Engineer: This site on a SnoaL-like protein from Paludibacterium mixes acidic, basic and neutral polar side chains with a few leucines. A binder has to replace the water around those polar groups while finding some hydrophobic surface to cover. Ours is a nanobody, and numbering runs sequentially along each chain, without an antibody scheme.

Target: MNHANLVTEALQTVLSGATEPGLVERYFAPSYTQLVDGKQLDYTSFVRHLATLHQRVESLDLRIDQLIAQDDKVVSVHYVTVKKSDATQTFYKVIAVFTIQAGRIVRCEELTRLEQGDNVDRDLGSC

Starting binder: DVQLQASGGGSVQAGGSLRLSCVASQNITSFLVVGWYRQVPGSQRERVALIHKEDIYYAGSVEGRFTISRDNAKNSIYLQMNNLKPEDSAVYYCRAVKNRIYWGQGTQVTVSS

Computed backbone of the complex, before any changes:
């Protein structure tokens, strides 16, 4: 699987709420680290974040706009729309750099910008 | 835009069976993940079953009783529900994932004791 397709499937899988451990391990290595706006998560914290995210929101919509792959890197520009249980919607633009080793994602560094909604919801748009 | 049409809900006695269907407006092989969720009033939607590529996952509460399948020729996703229990009563939703997430409308399943 080429690296751009790997990242596409990874984003679709985890943001869809399909977070069974076997599915997450298919795309993300146990050594995975994530840097979001200067804050770092390890694999365990990332998996916990995914579980918490899907409990806090009614629905998530993902739109991938661009993917650029070279060597072990993939850069994505994607959008996340979050609908909370009180029917409010927030809209995020995400630019992320993924590093791939041995067919799995080992690192992601991203900047997430709230395009519409309250800033207190910023972590809802992170991968 | 993709549309999902869910059907097959109804009322049934405990121990009975129902088959839910969900028809997509475009080729379902283009979706990475397809599945069924359910929701009782006052609770969050819970995942019942999903298909990711060739892999199938079930919630523990339905494993062995429910079977998810798809028919690519009919652009359809199915949930065969056997040995139904009152706690299976819920609104059932189909869902499909591609570069966006799509939901069908709900279909009510009611299981009486």
């Amino acid at each position: 699987m080429n690296h751009a397709n790997l990242v596409t499937e990874a984003l679709q899988t985890v943001l869809s709420g399909a977070t069974e451990p076997g599915l997450v391990e298919r795309y993300f290595a146990p050594s995975y680290t994530q840097l979001v706006d200067g804050k770092q998560l390890d694999y365990t914290s990332f998996v916990r974040h995914l579980a918490t995210l899907h409990q806090r929101v009614e629905s998530l919509d993902l739109r991938i706009d661009q993917l650029i792959a070279q060597d072990d890197k993939v850069v994505s520009v994607h959008y996340v729309t979050v609908k909370k249980s009180d029917a409010t919607q927030t809209f995020y633009k995400v630019i992320a750099v993924f590093t791939i080793q041995a067919g799995r994602i080992v690192r992601c560094e991203e900047l997430t910008r709230l395009e519409q909604g309250d800033n207190v919801d910023r972590d809802l748009g992170s991968c | 835009d993709v549309q999902l049409q869910a059907s097959g809900g109804g009322s049934v006695q405990a121990g009975g069976s129902l088959r839910l269907s969900c028809v997509a407006s475009q080729n379902i092989t283009s979706f990475l993940v397809v599945g069924w969720y359910r929701q009782v009033p006052g609770s969050q939607r819970e995942r019942v079953a999903l298909i990711h590529k060739e892999d199938i996952y079930y919630a523990g509460s339905v494993e062995g009783r429910f079977t998810i399948s798809r028919d690519n020729a009919k652009n359809s996703i199915y949930l065969q529900m056997n040995n139904l229990k009152p706690e299976d009563s819920a609104v059932y939703y189909c869902r499909a994932v591609k570069n966006r997430i799509y939901w069908g409308q709900g279909t009510q399943v009611t299981v009486s004791s």

Analyst: All the structures and binding changes here are computed, with none measured. Initially, the binder's Arg47, Lys53 and Asp55 form salt bridges with target Glu20, Glu9 and Arg26, respectively, while its CDR3 loop lies against target Ser16.

Engineer: Does Leu50Asn/Lys98Arg hurt binding?

Analyst: No, it is predicted to help. In CDR2, Leu50 only grazes target Leu23, whereas Asn50 donates a hydrogen bond to target Glu20. In CDR3, position 98 trades a backbone hydrogen bond to target Gln12 for light contact. The pose shifts: binder Tyr37 and Arg95 engage target Glu20 as binder Tyr57 leaves it, and binder Asn99 bonds to target Asp61. That polar network may explain the gain. Both mutations carry forward into the best design so far.

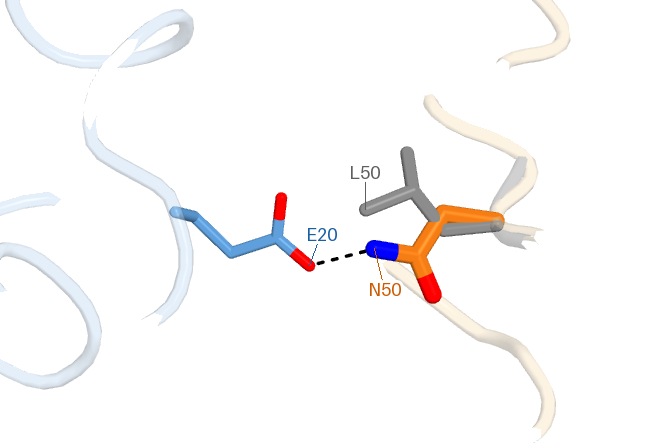
Leu50Asn beside target Glu20, with the old binder laid onto the new pose, the old side chain gray, the new one orange and the target blue. Dashes in these pictures mark polar contacts in a single prediction; only those that persist from model to model count as bonds in the text.

Engineer: Is the interaction likely to be reinforced by Asn50Ala/Ile101Pro?

Analyst: No, likely badly undermined, and no reliable pose emerges. Alanine cannot hydrogen-bond to target Glu20. Proline replaces a CDR3 side chain resting on target Leu15 and may also distort the loop's backbone.

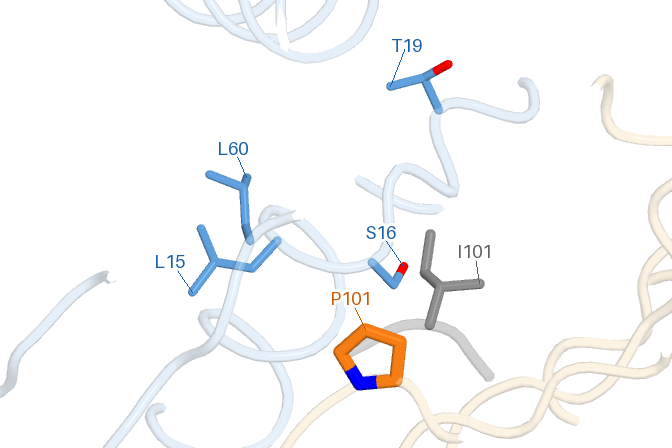
Ile101Pro with target Leu15, Ser16, Thr19 and Leu60.

Engineer: Leu32Pro/Val34Leu/Asn50Leu/Ile56Leu: keep or toss, binding-wise?

Analyst: Toss; predicted binding worsens. In CDR1, Leu32 lies against target Glu9 and Gln12, while proline only brushes Gln12 and Thr13. Leu50 touches target Glu20 without hydrogen bonding, and binder Arg95 loses its salt bridge there. These losses may contribute. Binder positions 34 and 56 make no lasting contact before or after.

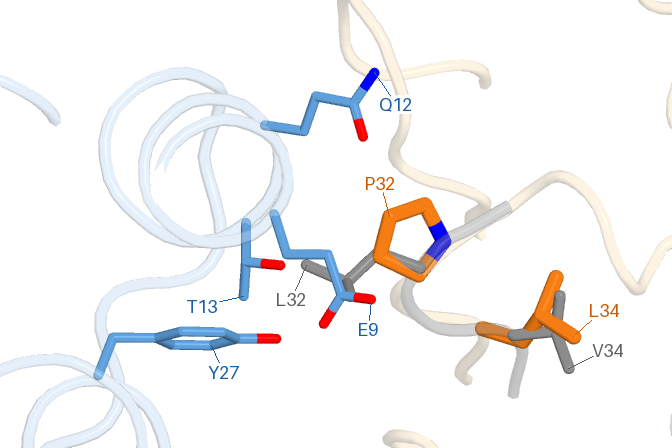
Leu32Pro/Val34Leu with target Glu9, Gln12, Thr13 and Tyr27.

Engineer: What consequence does Lys53Glu/Asp55Ile/Val97Ile/Asn99Thr have for binding?

Analyst: Modelled binding becomes much weaker, with no dependable placement. The CDR2 mutations remove the charges that pair with target Glu9 and Arg26, and Glu53 could repel the former. The CDR3 mutations might also disturb contacts with target Ser16, Asp61 and Leu62.

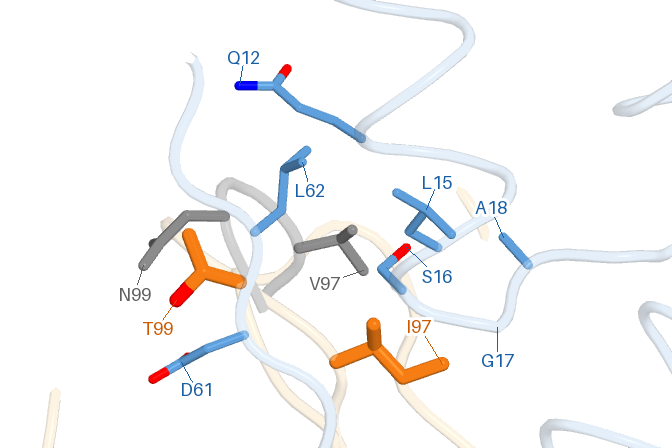
Val97Ile/Asn99Thr with target residues including Ser16, Asp61 and Leu62.

Engineer: I'm deciding whether to order Leu32His/His52Ala/Asp55Trp/Arg95Lys. Does it bind better or worse than the best design so far?

Analyst: Far worse, by prediction, and its pose is uncertain. Alanine removes the CDR2 ring that sits against target Leu23 and hydrogen-bonds to target Tyr27. Tryptophan cannot keep the salt bridge to target Arg26. Either could matter, as could the other mutations.

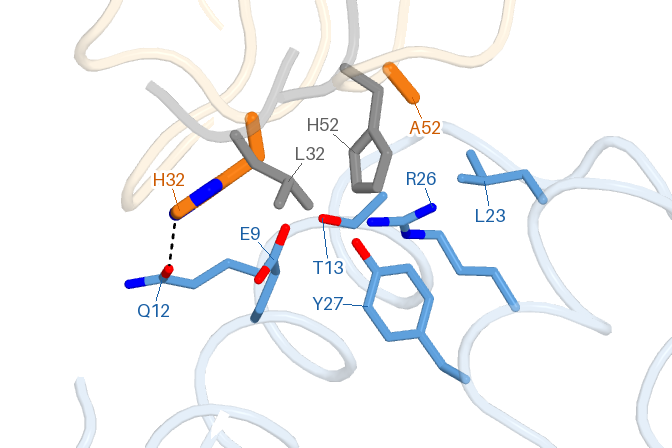
Leu32His/His52Ala with target residues including Gln12, Leu23 and Tyr27.

Engineer: Tell me whether Leu32Lys/Asn50His/His52Phe/Arg98Tyr improves affinity.

Analyst: No, predicted affinity drops sharply. Phenylalanine keeps a ring at binder position 52 but cannot hydrogen-bond to target Tyr27, and His50 may fit target Glu20 less well than asparagine. Without a trustworthy structure, these remain inferences.

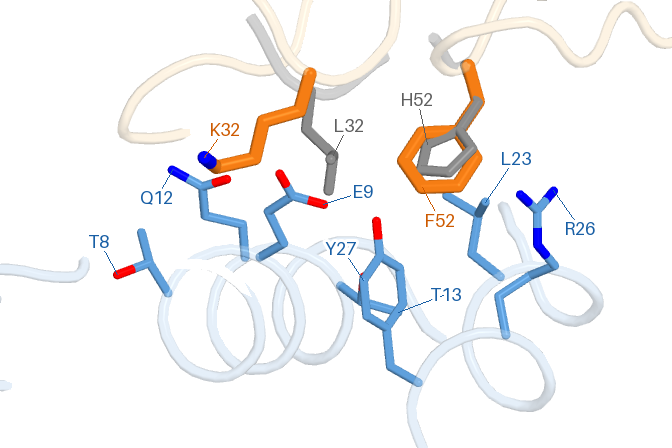
Leu32Lys/His52Phe laid onto the earlier design's pose, near target Glu9, Gln12, Leu23 and Tyr27.

Engineer: Does Arg95Lys/Val97Thr/Arg98Tyr/Ile101Leu hurt binding?

Analyst: Yes, it is expected to hurt. In CDR3, Arg95 reaches both Thr19 and Glu20 on the target, whereas lysine bonds to the backbone of target Ser16. Binder Tyr37 and Asn99 also lose hydrogen bonds to target Glu20 and Asp61. New backbone bonds from Tyr98 and Leu101 to target Gln12 and Leu60 apparently fail to compensate.

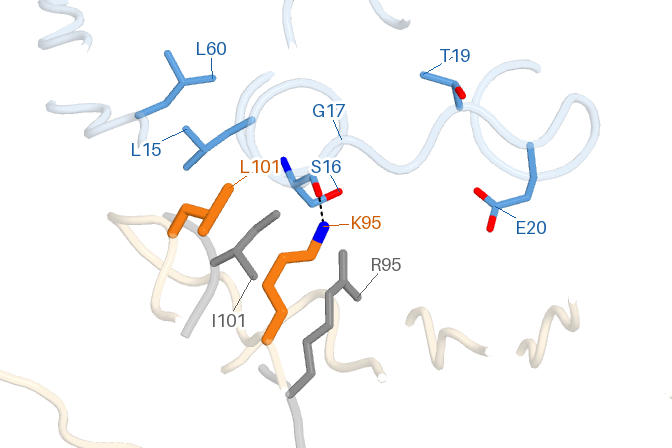
Arg95Lys/Ile101Leu with target residues including Ser16, Thr19, Glu20 and Leu60.

Engineer: Is Lys53Phe/Ile101Val likely to reinforce the interaction?

Analyst: No, it likely undermines it severely, leaving the pose unresolved. Phenylalanine takes away the positive partner of target Glu9, while valine shortens the side chain touching target Leu15. The lost salt bridge is a plausible cause, though this candidate doesn't isolate it.

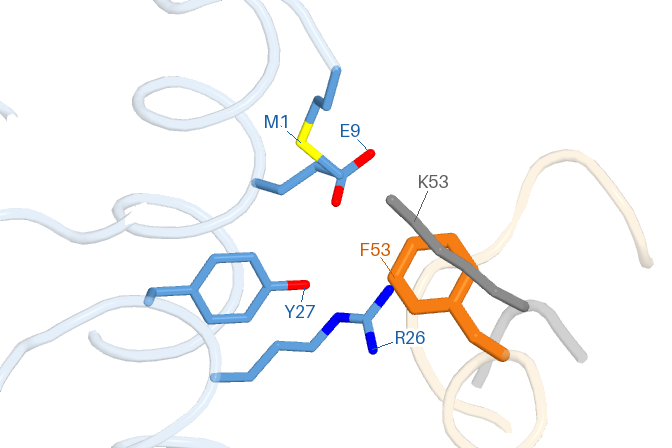
Lys53Phe with target Met1, Glu9, Arg26 and Tyr27.

Engineer: Keep or toss Leu32Val/Arg98Lys?

Analyst: Toss; computed binding worsens. The shorter Val32 still meets target Gln12 but no longer Glu9. Lys98, like arginine, makes only glancing contact. Elsewhere, binder Tyr37 and Arg95 lose their bonds to target Glu20, and binder Lys53 sits near the like-charged target Arg26. Even conservative mutations seem to have distant effects.

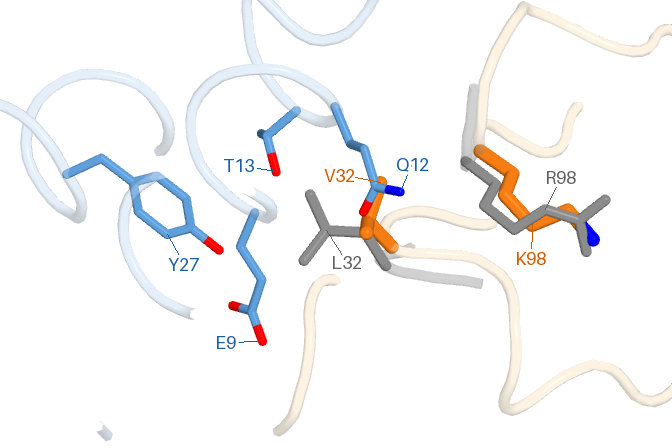
Leu32Val/Arg98Lys with target Glu9, Gln12, Thr13 and Tyr27.

Engineer: What does Asn99Asp/Arg100Leu do to binding?

Analyst: Binding is predicted to become far weaker. In CDR3, Asn99 hydrogen-bonds to target Asp61, and Arg100 forms a salt bridge with it. The candidate has no clear pose, but adding a negative charge while removing a positive one probably suits that acid poorly.

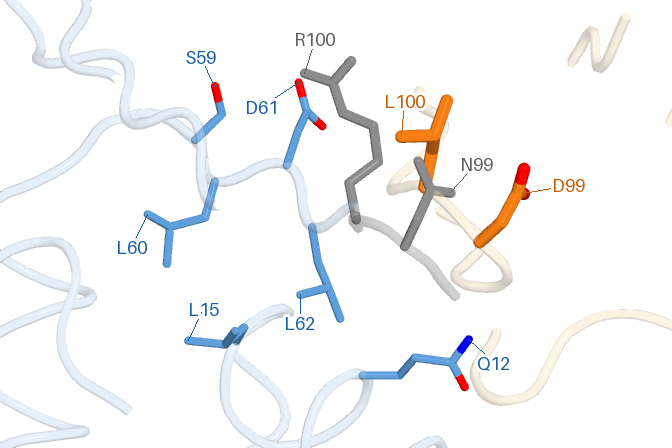
Asn99Asp/Arg100Leu with target residues including Leu60, Asp61 and Leu62.

Engineer: Would Lys53Gly/Arg98Asn/Asn99Gly/Ile101Met bind better or worse than the best design so far?

Analyst: Much worse in the prediction, which cannot place it reliably. The glycines remove side chains that bond to target Glu9 and Asp61. They may also loosen CDR2 and CDR3, making the loops costlier to order on binding.

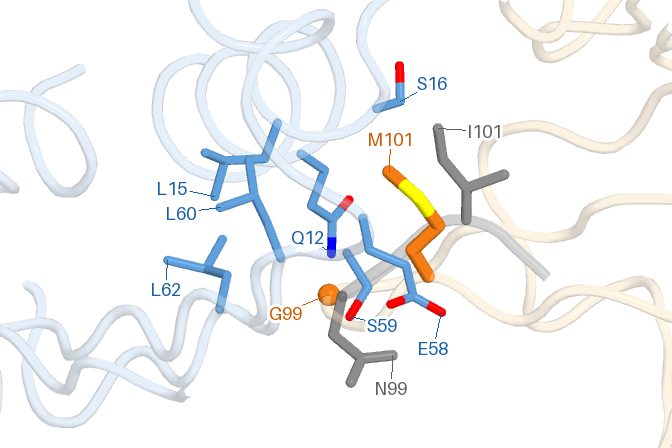
Asn99Gly/Ile101Met with target residues including Leu15, Leu60 and Leu62.

Engineer: Can you tell me whether Lys53Val/Arg98Asp/Arg100Ile/Ile101Asn improves affinity?

Analyst: Modelled affinity drops. Val53 and Ile100 give up the salt bridges to target Glu9 and Asp61, and binder Arg95 loses its bridge to target Glu20. Asp98 just skims target Gln12. Asn101 gains hydrogen bonds to target Leu60 and Asp61, but these seem insufficient to offset the lost charge pairing.

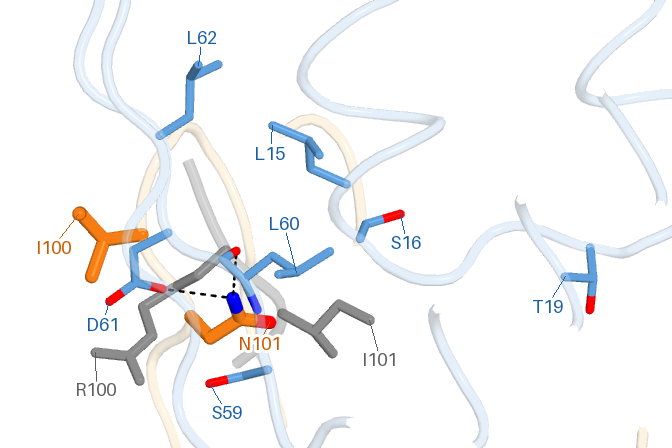
Arg100Ile/Ile101Asn with target residues including Ser59, Leu60 and Asp61.

Engineer: Does Arg98Leu/Arg100Lys hurt binding?

Analyst: Yes, it hurts predicted binding. Lys100 keeps the salt bridge to target Asp61, and position 98 remains in faint contact with target Gln12. Binder Asn99 switches a hydrogen bond from target Asp61 to Gln12. These contacts don't clearly explain the decline.

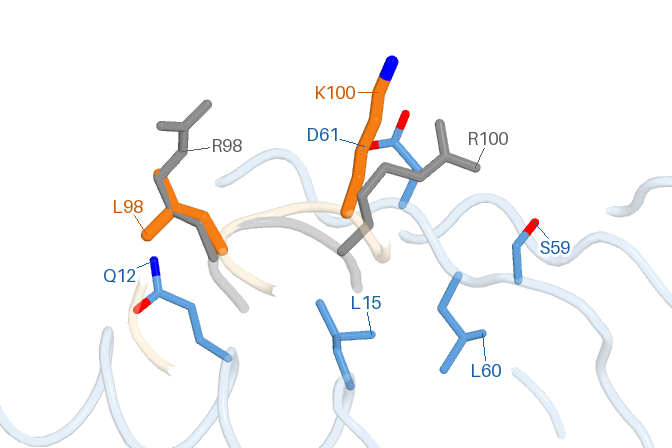
Arg98Leu/Arg100Lys with target residues including Gln12, Leu15 and Asp61.

Engineer: Is the interaction likely to be reinforced by Asn99Leu/Arg100Asn?

Analyst: No, likely greatly undermined, with no convincing pose. Leucine's side chain cannot hydrogen-bond to target Asp61, and Asn100 lacks the charge for a salt bridge. The backbone pairing between binder position 99 and target Leu62 might suffer too.

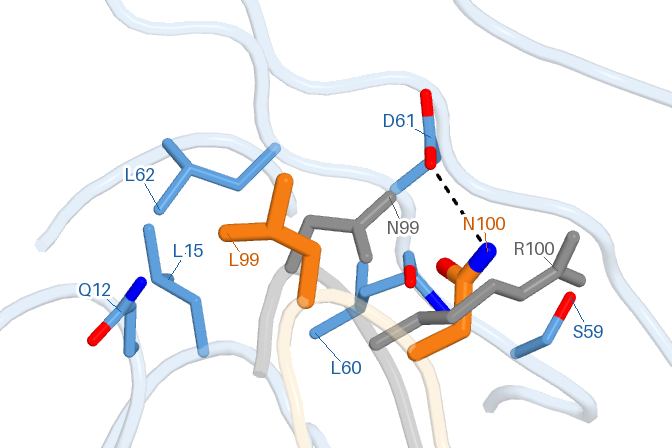
Asn99Leu/Arg100Asn with target residues including Gln12, Asp61 and Leu62.

Engineer: Val33Tyr/Arg95Asp: keep or toss?

Analyst: Toss; expected binding falls steeply, and the binder's position is unclear. Asp95 puts an acid where arginine pairs with target Glu20, suggesting repulsion. In CDR1, Val33 lightly touches target Glu20 and Leu23, so a bulky tyrosine might crowd them.

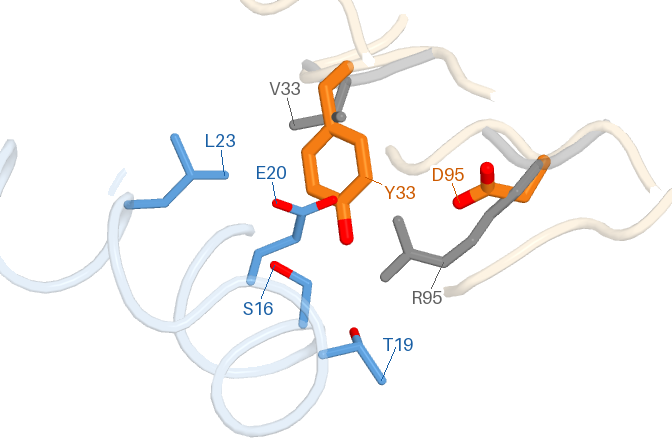
Val33Tyr/Arg95Asp laid onto the earlier design's pose, with target Ser16, Thr19, Glu20 and Leu23.

Engineer: What consequence does Asp55Ser/Arg95Lys/Arg98Val/Asn99Gln have?

Analyst: Computed binding becomes much weaker, without a credible pose to inspect. Serine gives up the charge facing target Arg26. Lys95 and Gln99 retain similar chemistry but change reach, which may spoil the bonds to target Thr19, Glu20 and Asp61.

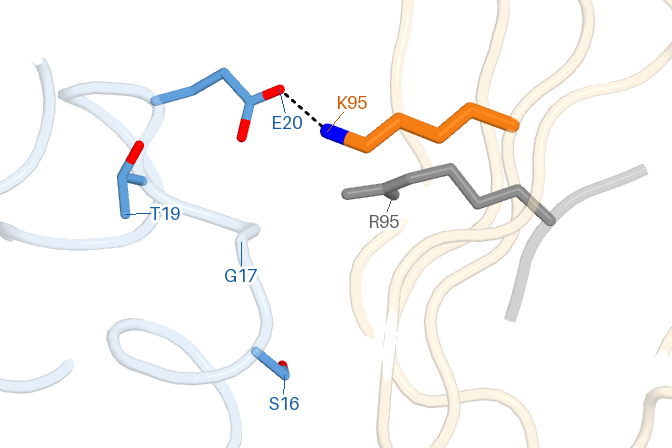
Arg95Lys with target Ser16, Gly17, Thr19 and Glu20.

Engineer: I'm considering ordering Leu32Asn/Asn50Leu/Tyr57Met/Ile101Val. Is it better or worse than the best design so far?

Analyst: Better; predicted binding improves, so these mutations carry forward. Asn32 trades leucine's packing against target Glu9 and Gln12 for a hydrogen bond to target Thr13. In CDR2, flexible, hydrophobic Met57 reaches target Leu23, where tyrosine has no steady contact. Leu50 rests against target Glu20 without asparagine's hydrogen bond, and position 101 moves from target Leu15 to Gly17.

Binder Arg95 exchanges its salt bridge for a bond to the backbone of target Gly17. Binder Asn99 loses its bond to target Asp61, but its backbone gains bonds to target Gln12 and Ser16. The new fit apparently outweighs the losses, though no single mutation can take the credit.

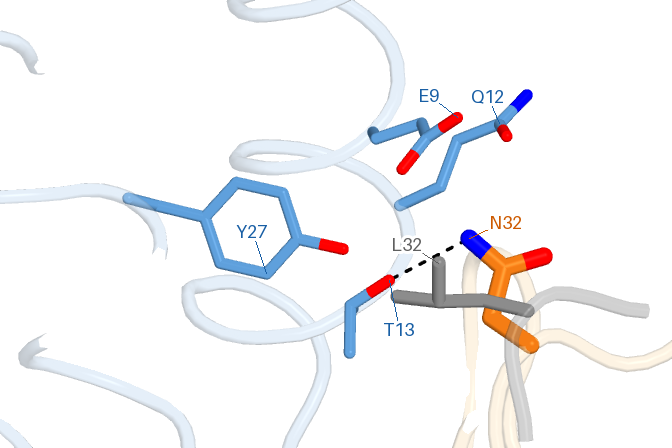
Leu32Asn with target Glu9, Gln12, Thr13 and Tyr27.

Engineer: Which design is best overall?

Analyst: That last candidate, which is Leu32Asn/Tyr57Met/Lys98Arg/Ile101Val relative to the start, with position 50 back to leucine. Its interface is confidently modelled, and its predicted binding is far better than the starting binder's.

Final binder: DVQLQASGGGSVQAGGSLRLSCVASQNITSFNVVGWYRQVPGSQRERVALIHKEDIMYAGSVEGRFTISRDNAKNSIYLQMNNLKPEDSAVYYCRAVRNRVYWGQGTQVTVSS

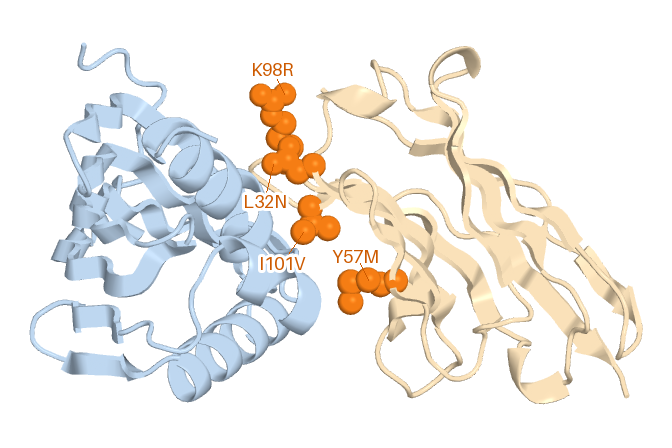
The whole final complex, with the target pale blue, the binder pale orange and side chains that differ from the start as orange spheres.

Engineer: So what does this target want from a binder?

Analyst: The predictions favor complementary charges: binder Arg47 against target Glu20, binder Lys53 against target Glu9, and binder Asp55 against target Arg26. They also favor a polar ring, binder His52, which covers target Leu23 and hydrogen-bonds to target Arg26 and Tyr27.

In CDR3, they favor Arg95 reaching the target loop around Gly17, Asn99 pairing its backbone with target Gln12 and Leu62, and Arg98 and Arg100 lying against target Gln12 and Asp61. The best combination adds a small polar residue at binder position 32 for target Thr13, with hydrophobic side chains at binder positions 50, 57, 97 and 101 for packing.

Candidates fare poorly in the predictions when they remove the CDR2 charges, put acids near the target's acids, replace binder His52, Arg95 or Asn99, or introduce proline or glycine into the contacting loops. Since the mutations always come in groups, these preferences are inferences. Binder Leu50 and Val101 appear in both improved and weakened candidates, so the predictions favor them only in suitable company.